# An antibody Fv against a type IV pilin

The starting design was an antibody Fv set against a type IV pilin protein from an unclassified Acinetobacter. Its heavy chain lay over a short helix and nearby loops, while its light chain reached across neighbouring strands.

Target: MKKSQLRAAQNDLVALSLVFENYYQRNLSYPNVDYADTNALIASTAFPQWSPSKKEIFEFSSAKVNAGKGYELLATAKSSSNLNGCILKITNTNTRTATTSCEGKTSW

Starting design: VH: QVQLQQSGPGLVKPSQTLSLTCGISGDSISSKYAYWNWLRQSPSRGLEWLGRTDYGSSGSNDYAVSMKSRITINPDTSRNQFSLQLNSVTPEDTAVYYCARNGVTDPEEGVFILDVWGRGTLVTVSS VL: QSVLTQPPSASGTPGQRVTISCSGSSSDVEYADINWYQQVPGKPPKLLIYYDDKRPSGVSDRFSGSKSGTSASLAISGLQSEDEADYYCEARYLRLIRKVFGGGTKLTVL

Predicted starting complex, target first:
Amino acid sequence: MKKSQLRAAQNDLVALSLVFENYYQRNLSYPNVDYADTNALIASTAFPQWSPSKKEIFEFSSAKVNAGKGYELLATAKSSSNLNGCILKITNTNTRTATTSCEGKTSW
Amino acid sequence: QVQLQQSGPGLVKPSQTLSLTCGISGDSISSKYAYWNWLRQSPSRGLEWLGRTDYGSSGSNDYAVSMKSRITINPDTSRNQFSLQLNSVTPEDTAVYYCARNGVTDPEEGVFILDVWGRGTLVTVSS
Amino acid sequence: QSVLTQPPSASGTPGQRVTISCSGSSSDVEYADINWYQQVPGKPPKLLIYYDDKRPSGVSDRFSGSKSGTSASLAISGLQSEDEADYYCEARYLRLIRKVFGGGTKLTVL
């Protein structure tokens, strides 16, 4: 169901944001690199606790902001999913946005 | 060492389906650290990314927008290979087709690149 | 018409420095990772530069990459006859599941 897939991806993004906050506590910076794919995030030893609940619906990524002073985390619906065009985002300032293809909501 | 071995016919008639296979040695199609891509190259279009599959937890695919209506990429875990099917081909689909791995080369730096390529397969679409 | 624009050809003499440009929109260059590939005729592409300016192990330090705004560049210093090849830039998008290549540049060593 689309609502449960969106909620699962939102939960995965929140979990990833907590892993990024843990990284900051250990390193006094967020990662100063981009992780453009789910498998890059999973493979990184910096985030050993995190994996998405389902890989087939959303691709996860992170973008560095201000040379490691912030981040943006994204869940991008795969072109094979019913949510194609949906992009969920969470930032280090807890801004939470969605594209209209995420069932019409623009925040979460 | 990871190696990719391509196979498939080099001649396809217009309106038929182009079908190619890429065998993987030295890695697993089910790897959570890799994506498996198809690309093509022609003199008129250059290099084009067609799509990829990720079979790390369950099958999932991403296709180029221009190709979504005609393309299918099928993983086959029992043979450790993945295939390309491109429907309703025209002479514009004549190209050298490549399979390639998008693999992790430096996980700490987030390095995830097209690091292994097949040799290429010339496919001609002609009557 | 490529989303990423490269000059169709470039040339230099041995020992010279040659640059190859790759330009596009902000979303295709500035906000993407730019990779560069060398393709010797009859062979598949080989990665030279990834993520704008990084060089994989085994690639000569004569090759370097840079990016400023909507333009990326591949530089080849100390040009050698074996550098005669086709060179492609690629945009890997950080926020979209998409890969786009430039039209390619044929480098001739005179």

All structures and outcomes here were computed, and statements about binding describe modelled interfaces that no experiment has checked. Binder residues carry H: or L: for the heavy or light chain, and target residues have no prefix. Numbering is sequential along each chain and follows no antibody scheme.

At the centre, H:Arg52 formed salt bridges with Asp37 and Glu59, L:Arg92 also paired with Asp37, and H:Tyr35 lay against Asp37, Asn39 and Glu59. CDR-H3 covered the helix at Ala40 and Ala43, and CDR-H2 met Lys55 and Lys78. Each new design was made from the best so far, called the baseline, and compared with it.

## The strands and the helix face

The first design combined H:S58Y, L:L94F and L:I97W. H:Ser58 had grazed Glu56, L:Leu94 had rested on Asp34, and L:Ile97 had fitted against Glu59, Thr76 and Lys78. Predicted affinity was far lower, and the binder could not be placed reliably. Three new aromatic rings may have crowded the interface, though no single mutation could be blamed.

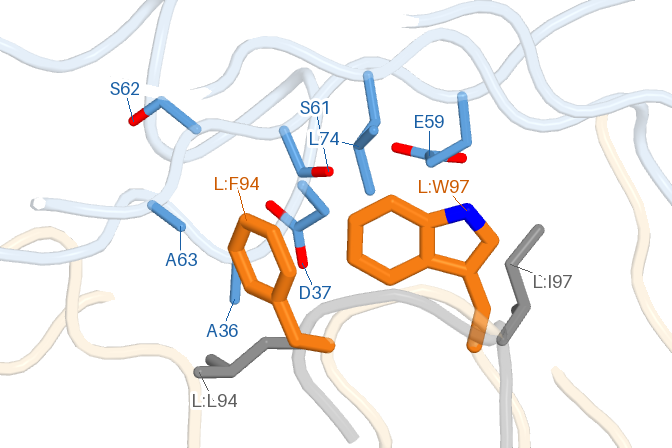
L:L94F and L:I97W near Asp37, Glu59 and Ala63, with old side chains gray, new ones orange and target residues blue. Throughout, dashed lines are the polar contacts of just the one model drawn; the text follows the consensus of the predictions, so the two can differ.

The next design carried H:G56E, H:F112Q and L:D33N. H:Gly56 had lacked a steady contact, H:Phe112 had covered Asp37, Asn39 and Ala40, and L:Asp33 had sat near the similarly charged Asp34. Predicted affinity was about the same, so the baseline stayed. H:Glu56 reached Lys55, H:Gln112 kept Asp37 and Ala40, and L:Asn33 removed the like-charge pairing. Hydrogen bonds to Lys78 and Thr45 disappeared elsewhere, so gains and losses may have cancelled.

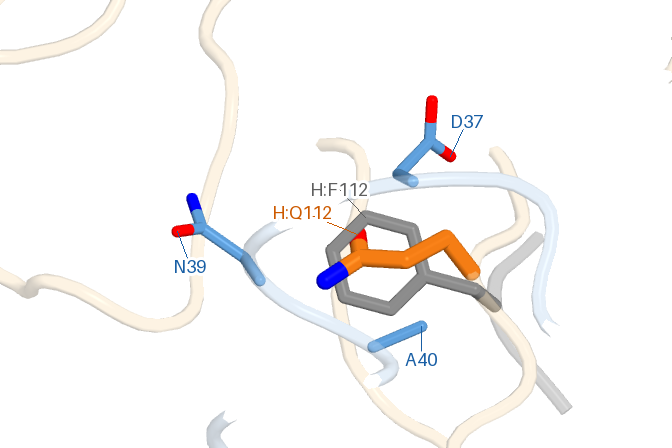
H:F112Q beside Asp37, Asn39 and Ala40.

L:R95Y replaced an arginine that had paired with Glu72 and leaned on Leu74. The result was lower predicted affinity, with no dependable pose. Tyrosine cannot form a salt bridge, and this baseline probably relied on that one.

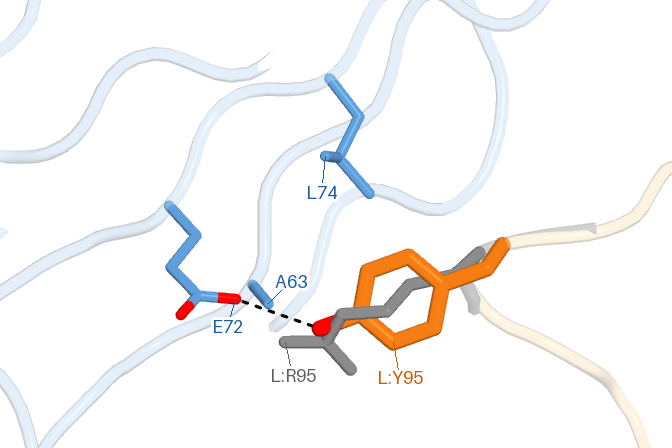
L:R95Y near Ala63, Glu72 and Leu74.

H:F112I exchanged the ring over Asp37, Asn39 and Ala40 for a smaller, branched side chain. Predicted affinity was higher, and this design became the baseline. H:Ile112 touched only Ala40, so the gain did not come from broader contact. A compact hydrophobic group may have fitted the helix more comfortably.

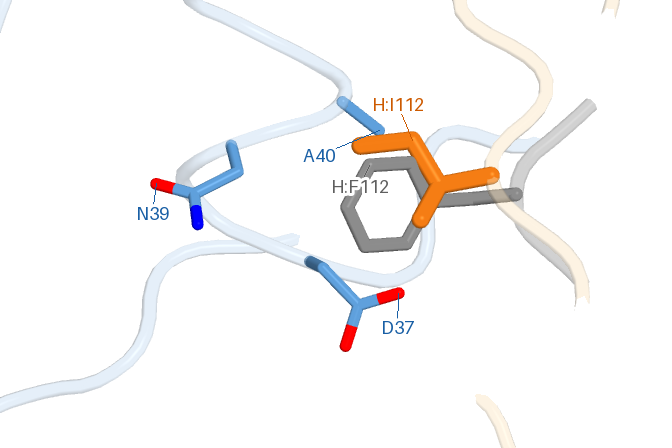
H:F112I against Asp37, Asn39 and Ala40.

H:P107Y changed a proline that, in this baseline, only brushed Ala43, Ser44 and Thr45. The mutation gave higher predicted affinity and was kept. H:Tyr107 settled against Ala43 and formed a backbone-to-backbone hydrogen bond with Thr45. Releasing the constraint of the proline ring may have helped CDR-H3 lie along the end of the helix.

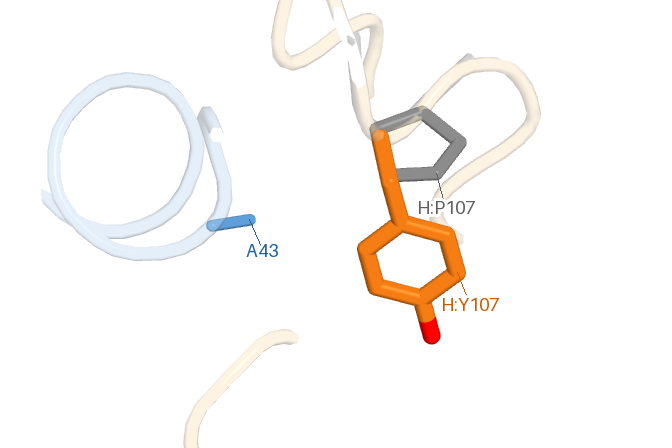
H:P107Y next to Ala43.

## The light-chain rim and the acidic centre

L:E30R and L:K99L altered two residues with no steady hold on the target. Predicted affinity came out higher, and both were carried forward. Neither new side chain made a steady contact either. Elsewhere, H:Ser57 gained a hydrogen bond to Asn39, H:Ser58 met Lys55 and L:Leu94 met Ala63, while other contacts, including the salt bridge from H:Asp54 to Lys55, were lost. The benefit seemed indirect and could not be assigned to either mutation.

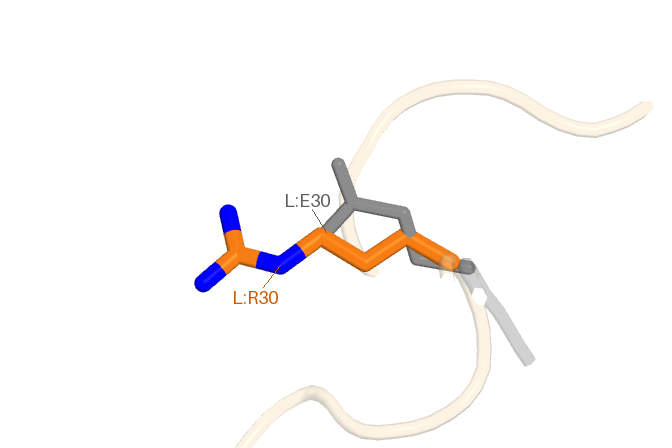
L:E30R, with no target residue close enough to draw.

H:D54Y was then paired with L:D53N. H:Asp54 had sat close to the negative charge of Glu59, whereas L:Asp53 had no regular partner on the target. Predicted affinity was much lower. Neither replacement engaged the target, the pose shifted, and contacts from H:Tyr33 to Ile42, H:Tyr35 to Glu59 and H:Ser57 to Asn39 were lost.

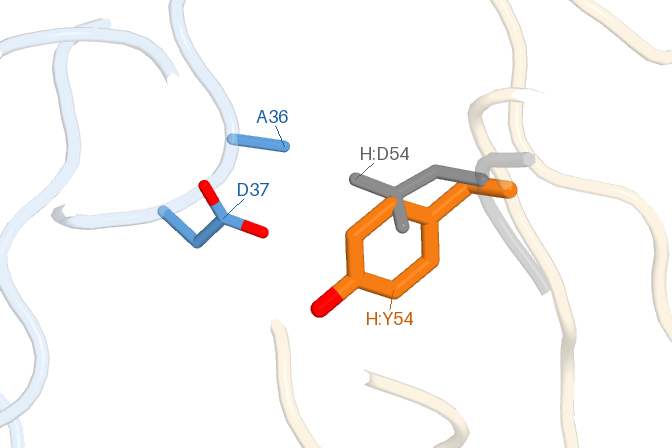
H:D54Y with Asp37 and Ala36, the old binder overlaid on the new pose.

Another design made H:D54Y alone, again removing the aspartate near Glu59. This too left predicted affinity far lower, and no reliable pose emerged. The heavy-chain mutation was therefore damaging by itself. Any relief of charge repulsion was probably outweighed by the difficulty of fitting a large ring there.

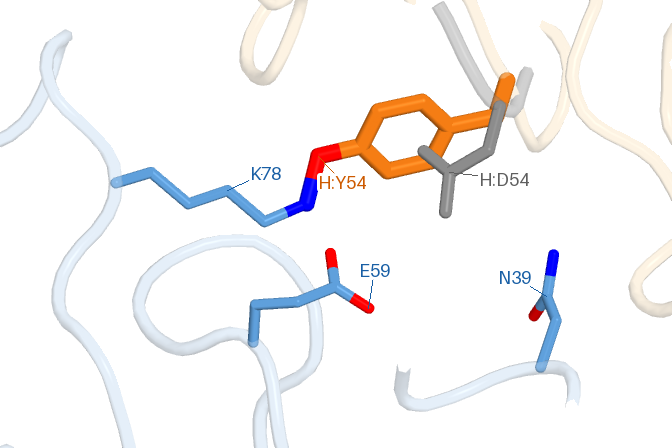
H:D54Y among Asn39, Glu59 and Lys78.

L:R92Y replaced the arginine that had paired with Asp37, lain against Ala36 and hydrogen-bonded to that alanine's backbone. Much lower predicted affinity followed. L:Tyr92 only skimmed the two residues, suggesting that this acidic spot needed the charge and reach of arginine.

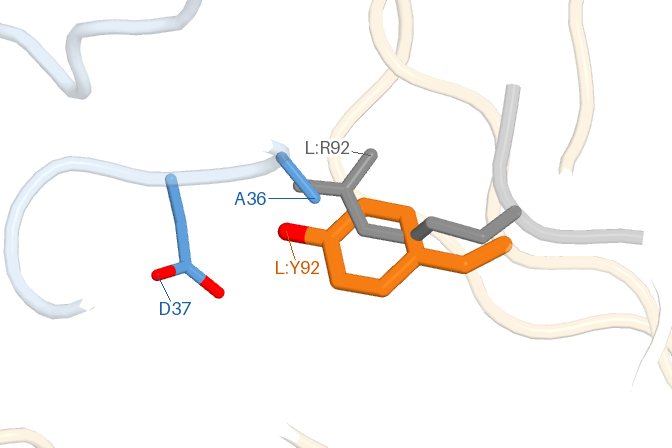
L:R92Y beside Ala36 and Asp37.

## The helix and its flanking loops

H:Y33W enlarged a ring that had rested on Ile42 and Ala43. Predicted affinity was lower. H:Trp33 touched the same residues, and H:Tyr35 even regained a hydrogen bond to the backbone of Thr38, so the contacts did not explain the decline.

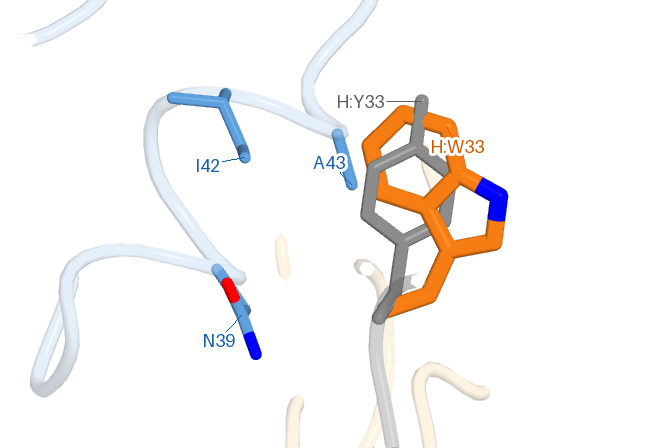
H:Y33W near Asn39, Ile42 and Ala43.

H:R52I, H:E108Y and H:E109K came together. H:Arg52 had bridged Asp37 and Glu59, H:Glu108 had made backbone hydrogen bonds with the target's Tyr35 and Ser44, and H:Glu109 had touched Val33. This design had far lower predicted affinity and no trustworthy pose. Losing the central salt bridges was a plausible cause, although the CDR-H3 mutations could also have contributed.

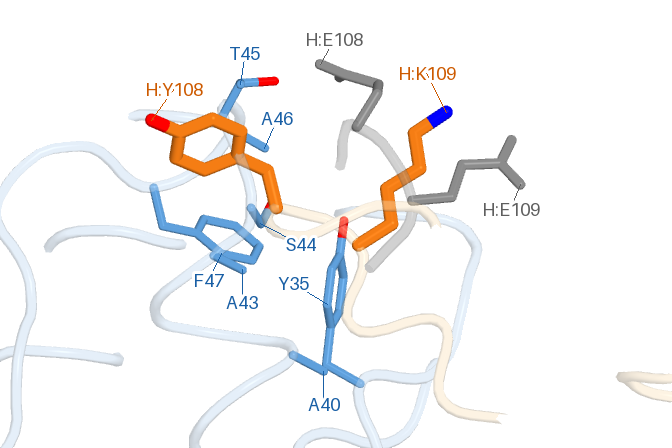
H:E108Y and H:E109K overlaid on the earlier pose, near the target's Tyr35, Ser44 and Thr45.

The next design joined H:D54Y and L:R95Y with the reversion H:Y107P. H:Asp54 had been near Glu59, H:Tyr107 had held Ala43 and Thr45, and L:Arg95 by now touched only Leu74. Predicted affinity fell far below the baseline's. H:Tyr54 hydrogen-bonded to Lys78, L:Tyr95 kept Leu74, and H:Pro107 kept the Thr45 bond but lost Ala43. The packing of H:Tyr35 on Glu59 and the bond from H:Ser57 to Asn39 again vanished, consistent with disruption by H:Tyr54, though its share was not isolated.

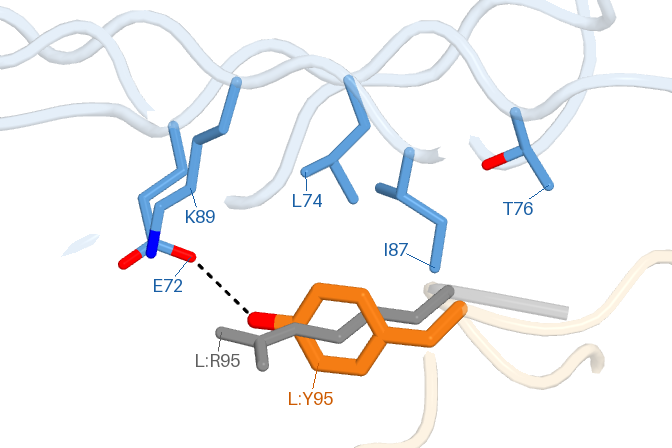
L:R95Y near Glu72, Leu74, Thr76 and Ile87.

H:I112F restored the original ring where isoleucine now contacted Asn39 and Ala40. The reversion lowered predicted affinity. H:Phe112 touched the same pair, but heavy-chain packing on Glu56 and Lys78 was reduced. The preference for isoleucine thus held in both directions, perhaps because the ring changed how the heavy chain sat.

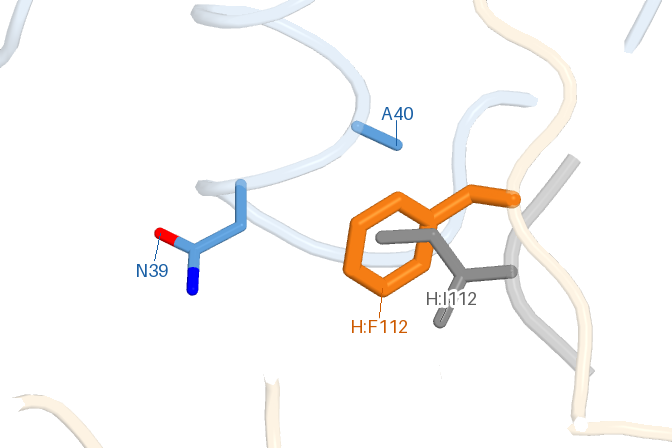
H:I112F against Asn39 and Ala40.

H:E108I, H:V111F and L:R95Y formed the next combination. H:Glu108 had made backbone hydrogen bonds with the target's Tyr35 and Ser44, H:Val111 had no lasting contact, and L:Arg95 had leaned on Leu74. Predicted affinity was higher, and all three entered the baseline. H:Phe111 reached Val33, H:Ile108 kept the Ser44 bond, and H:Glu109 gained backbone bonds with the target's Tyr35 and Ser44. L:Tyr95 merely grazed Thr76 and Ile87. New hydrophobic packing may have helped, but no mutation could be credited alone. L:R95Y was perhaps tolerated because the arginine had already lost its salt bridge to Glu72.

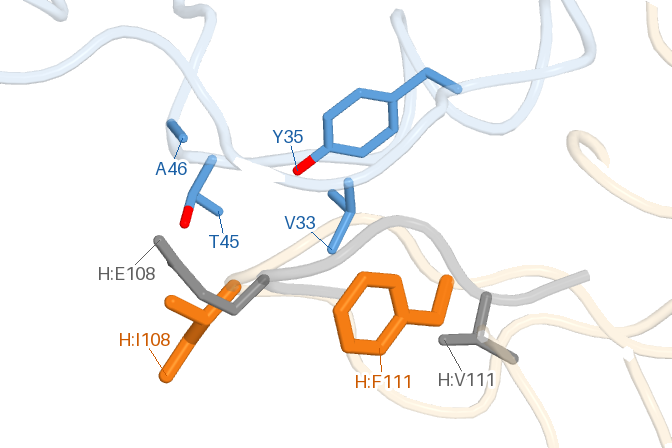
H:E108I and H:V111F near the target's Val33, Tyr35, Thr45 and Ala46.

H:F111W put a larger ring in place of the phenylalanine on Val33. Predicted affinity was essentially unchanged, and phenylalanine stayed. H:Trp111 made only glancing contact with the target's Val33 and Tyr35, so its extra surface apparently went unused.

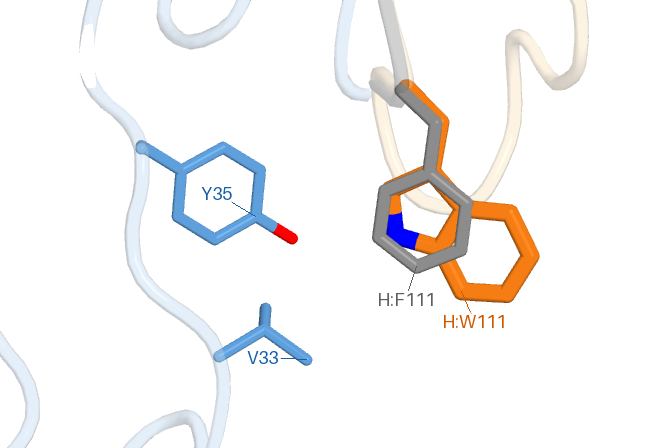
H:F111W beside the target's Val33 and Tyr35.

## The charged loops at Lys55 and Asp37

H:S58K replaced a serine that had rested against Lys55. There was little change in predicted affinity, and the mutation was not kept. H:Lys58 made no steady contact, suggesting that the serine's contact had contributed little and that lysine could avoid the like charge.

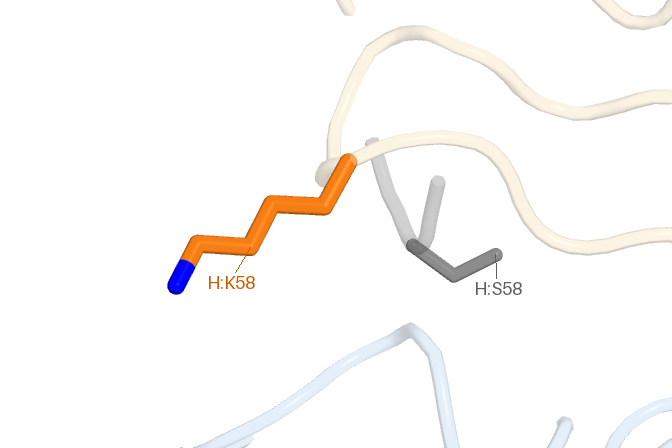
H:S58K with the old binder overlaid on the new pose and no target residue close enough to draw.

L:R92F substituted a nonpolar ring for the arginine holding Ala36 and Asp37. Predicted affinity was lower. L:Phe92 still lay against Ala36 but made neither the hydrogen bond nor the salt bridge, and a salt bridge that L:Arg30 had by then formed with Glu72 was also lost. As with tyrosine, a ring apparently could not replace the polar interactions of arginine.

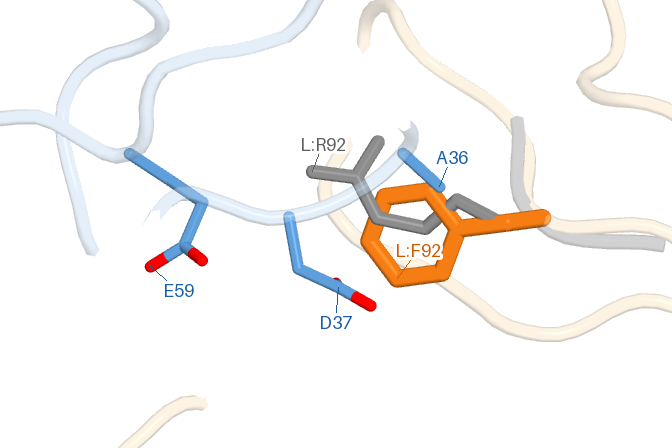
L:R92F near Ala36, Asp37 and Glu59.

## The interface as a whole

The best design carried H:P107Y, H:E108I, H:V111F, H:F112I, L:E30R, L:R95Y and L:K99L. Its predicted affinity was far higher than the starting design's, and its interface was modelled with confidence.

Best design: VH: QVQLQQSGPGLVKPSQTLSLTCGISGDSISSKYAYWNWLRQSPSRGLEWLGRTDYGSSGSNDYAVSMKSRITINPDTSRNQFSLQLNSVTPEDTAVYYCARNGVTDYIEGFIILDVWGRGTLVTVSS VL: QSVLTQPPSASGTPGQRVTISCSGSSSDVRYADINWYQQVPGKPPKLLIYYDDKRPSGVSDRFSGSKSGTSASLAISGLQSEDEADYYCEARYLYLIRLVFGGGTKLTVL

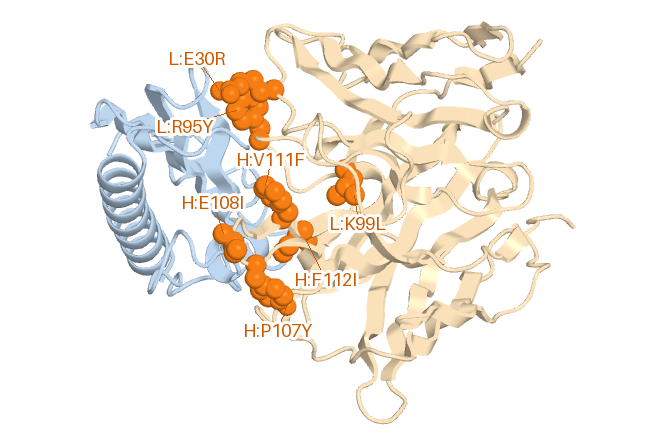
The whole final complex, with the target pale blue, the binder pale orange and side chains that differ from the start as orange spheres.

The predictions favored a positively charged centre, with H:Arg52 pairing with Asp37 and Glu59, L:Arg92 pairing with Asp37, and H:Tyr35 packing and hydrogen-bonding alongside. Nearby, small polar H:Asp54 and H:Ser57 bonded to Asn39. Along the helix, they favored compact isoleucine at H:112 and tyrosine at H:33 and H:107, with CDR-H3 making backbone hydrogen bonds to the flanking loops. A ring at H:111 over Val33, arginine at L:30 near Glu72, and aliphatic residues at L:94 and L:97 on the strands also belonged to the best model, though their support came from combined mutations.

The predictions disfavored aromatic replacements for L:Arg92, tyrosine at H:54, tryptophan at H:33, phenylalanine at H:112 and, in general, giving up an arginine while it held a salt bridge to the target.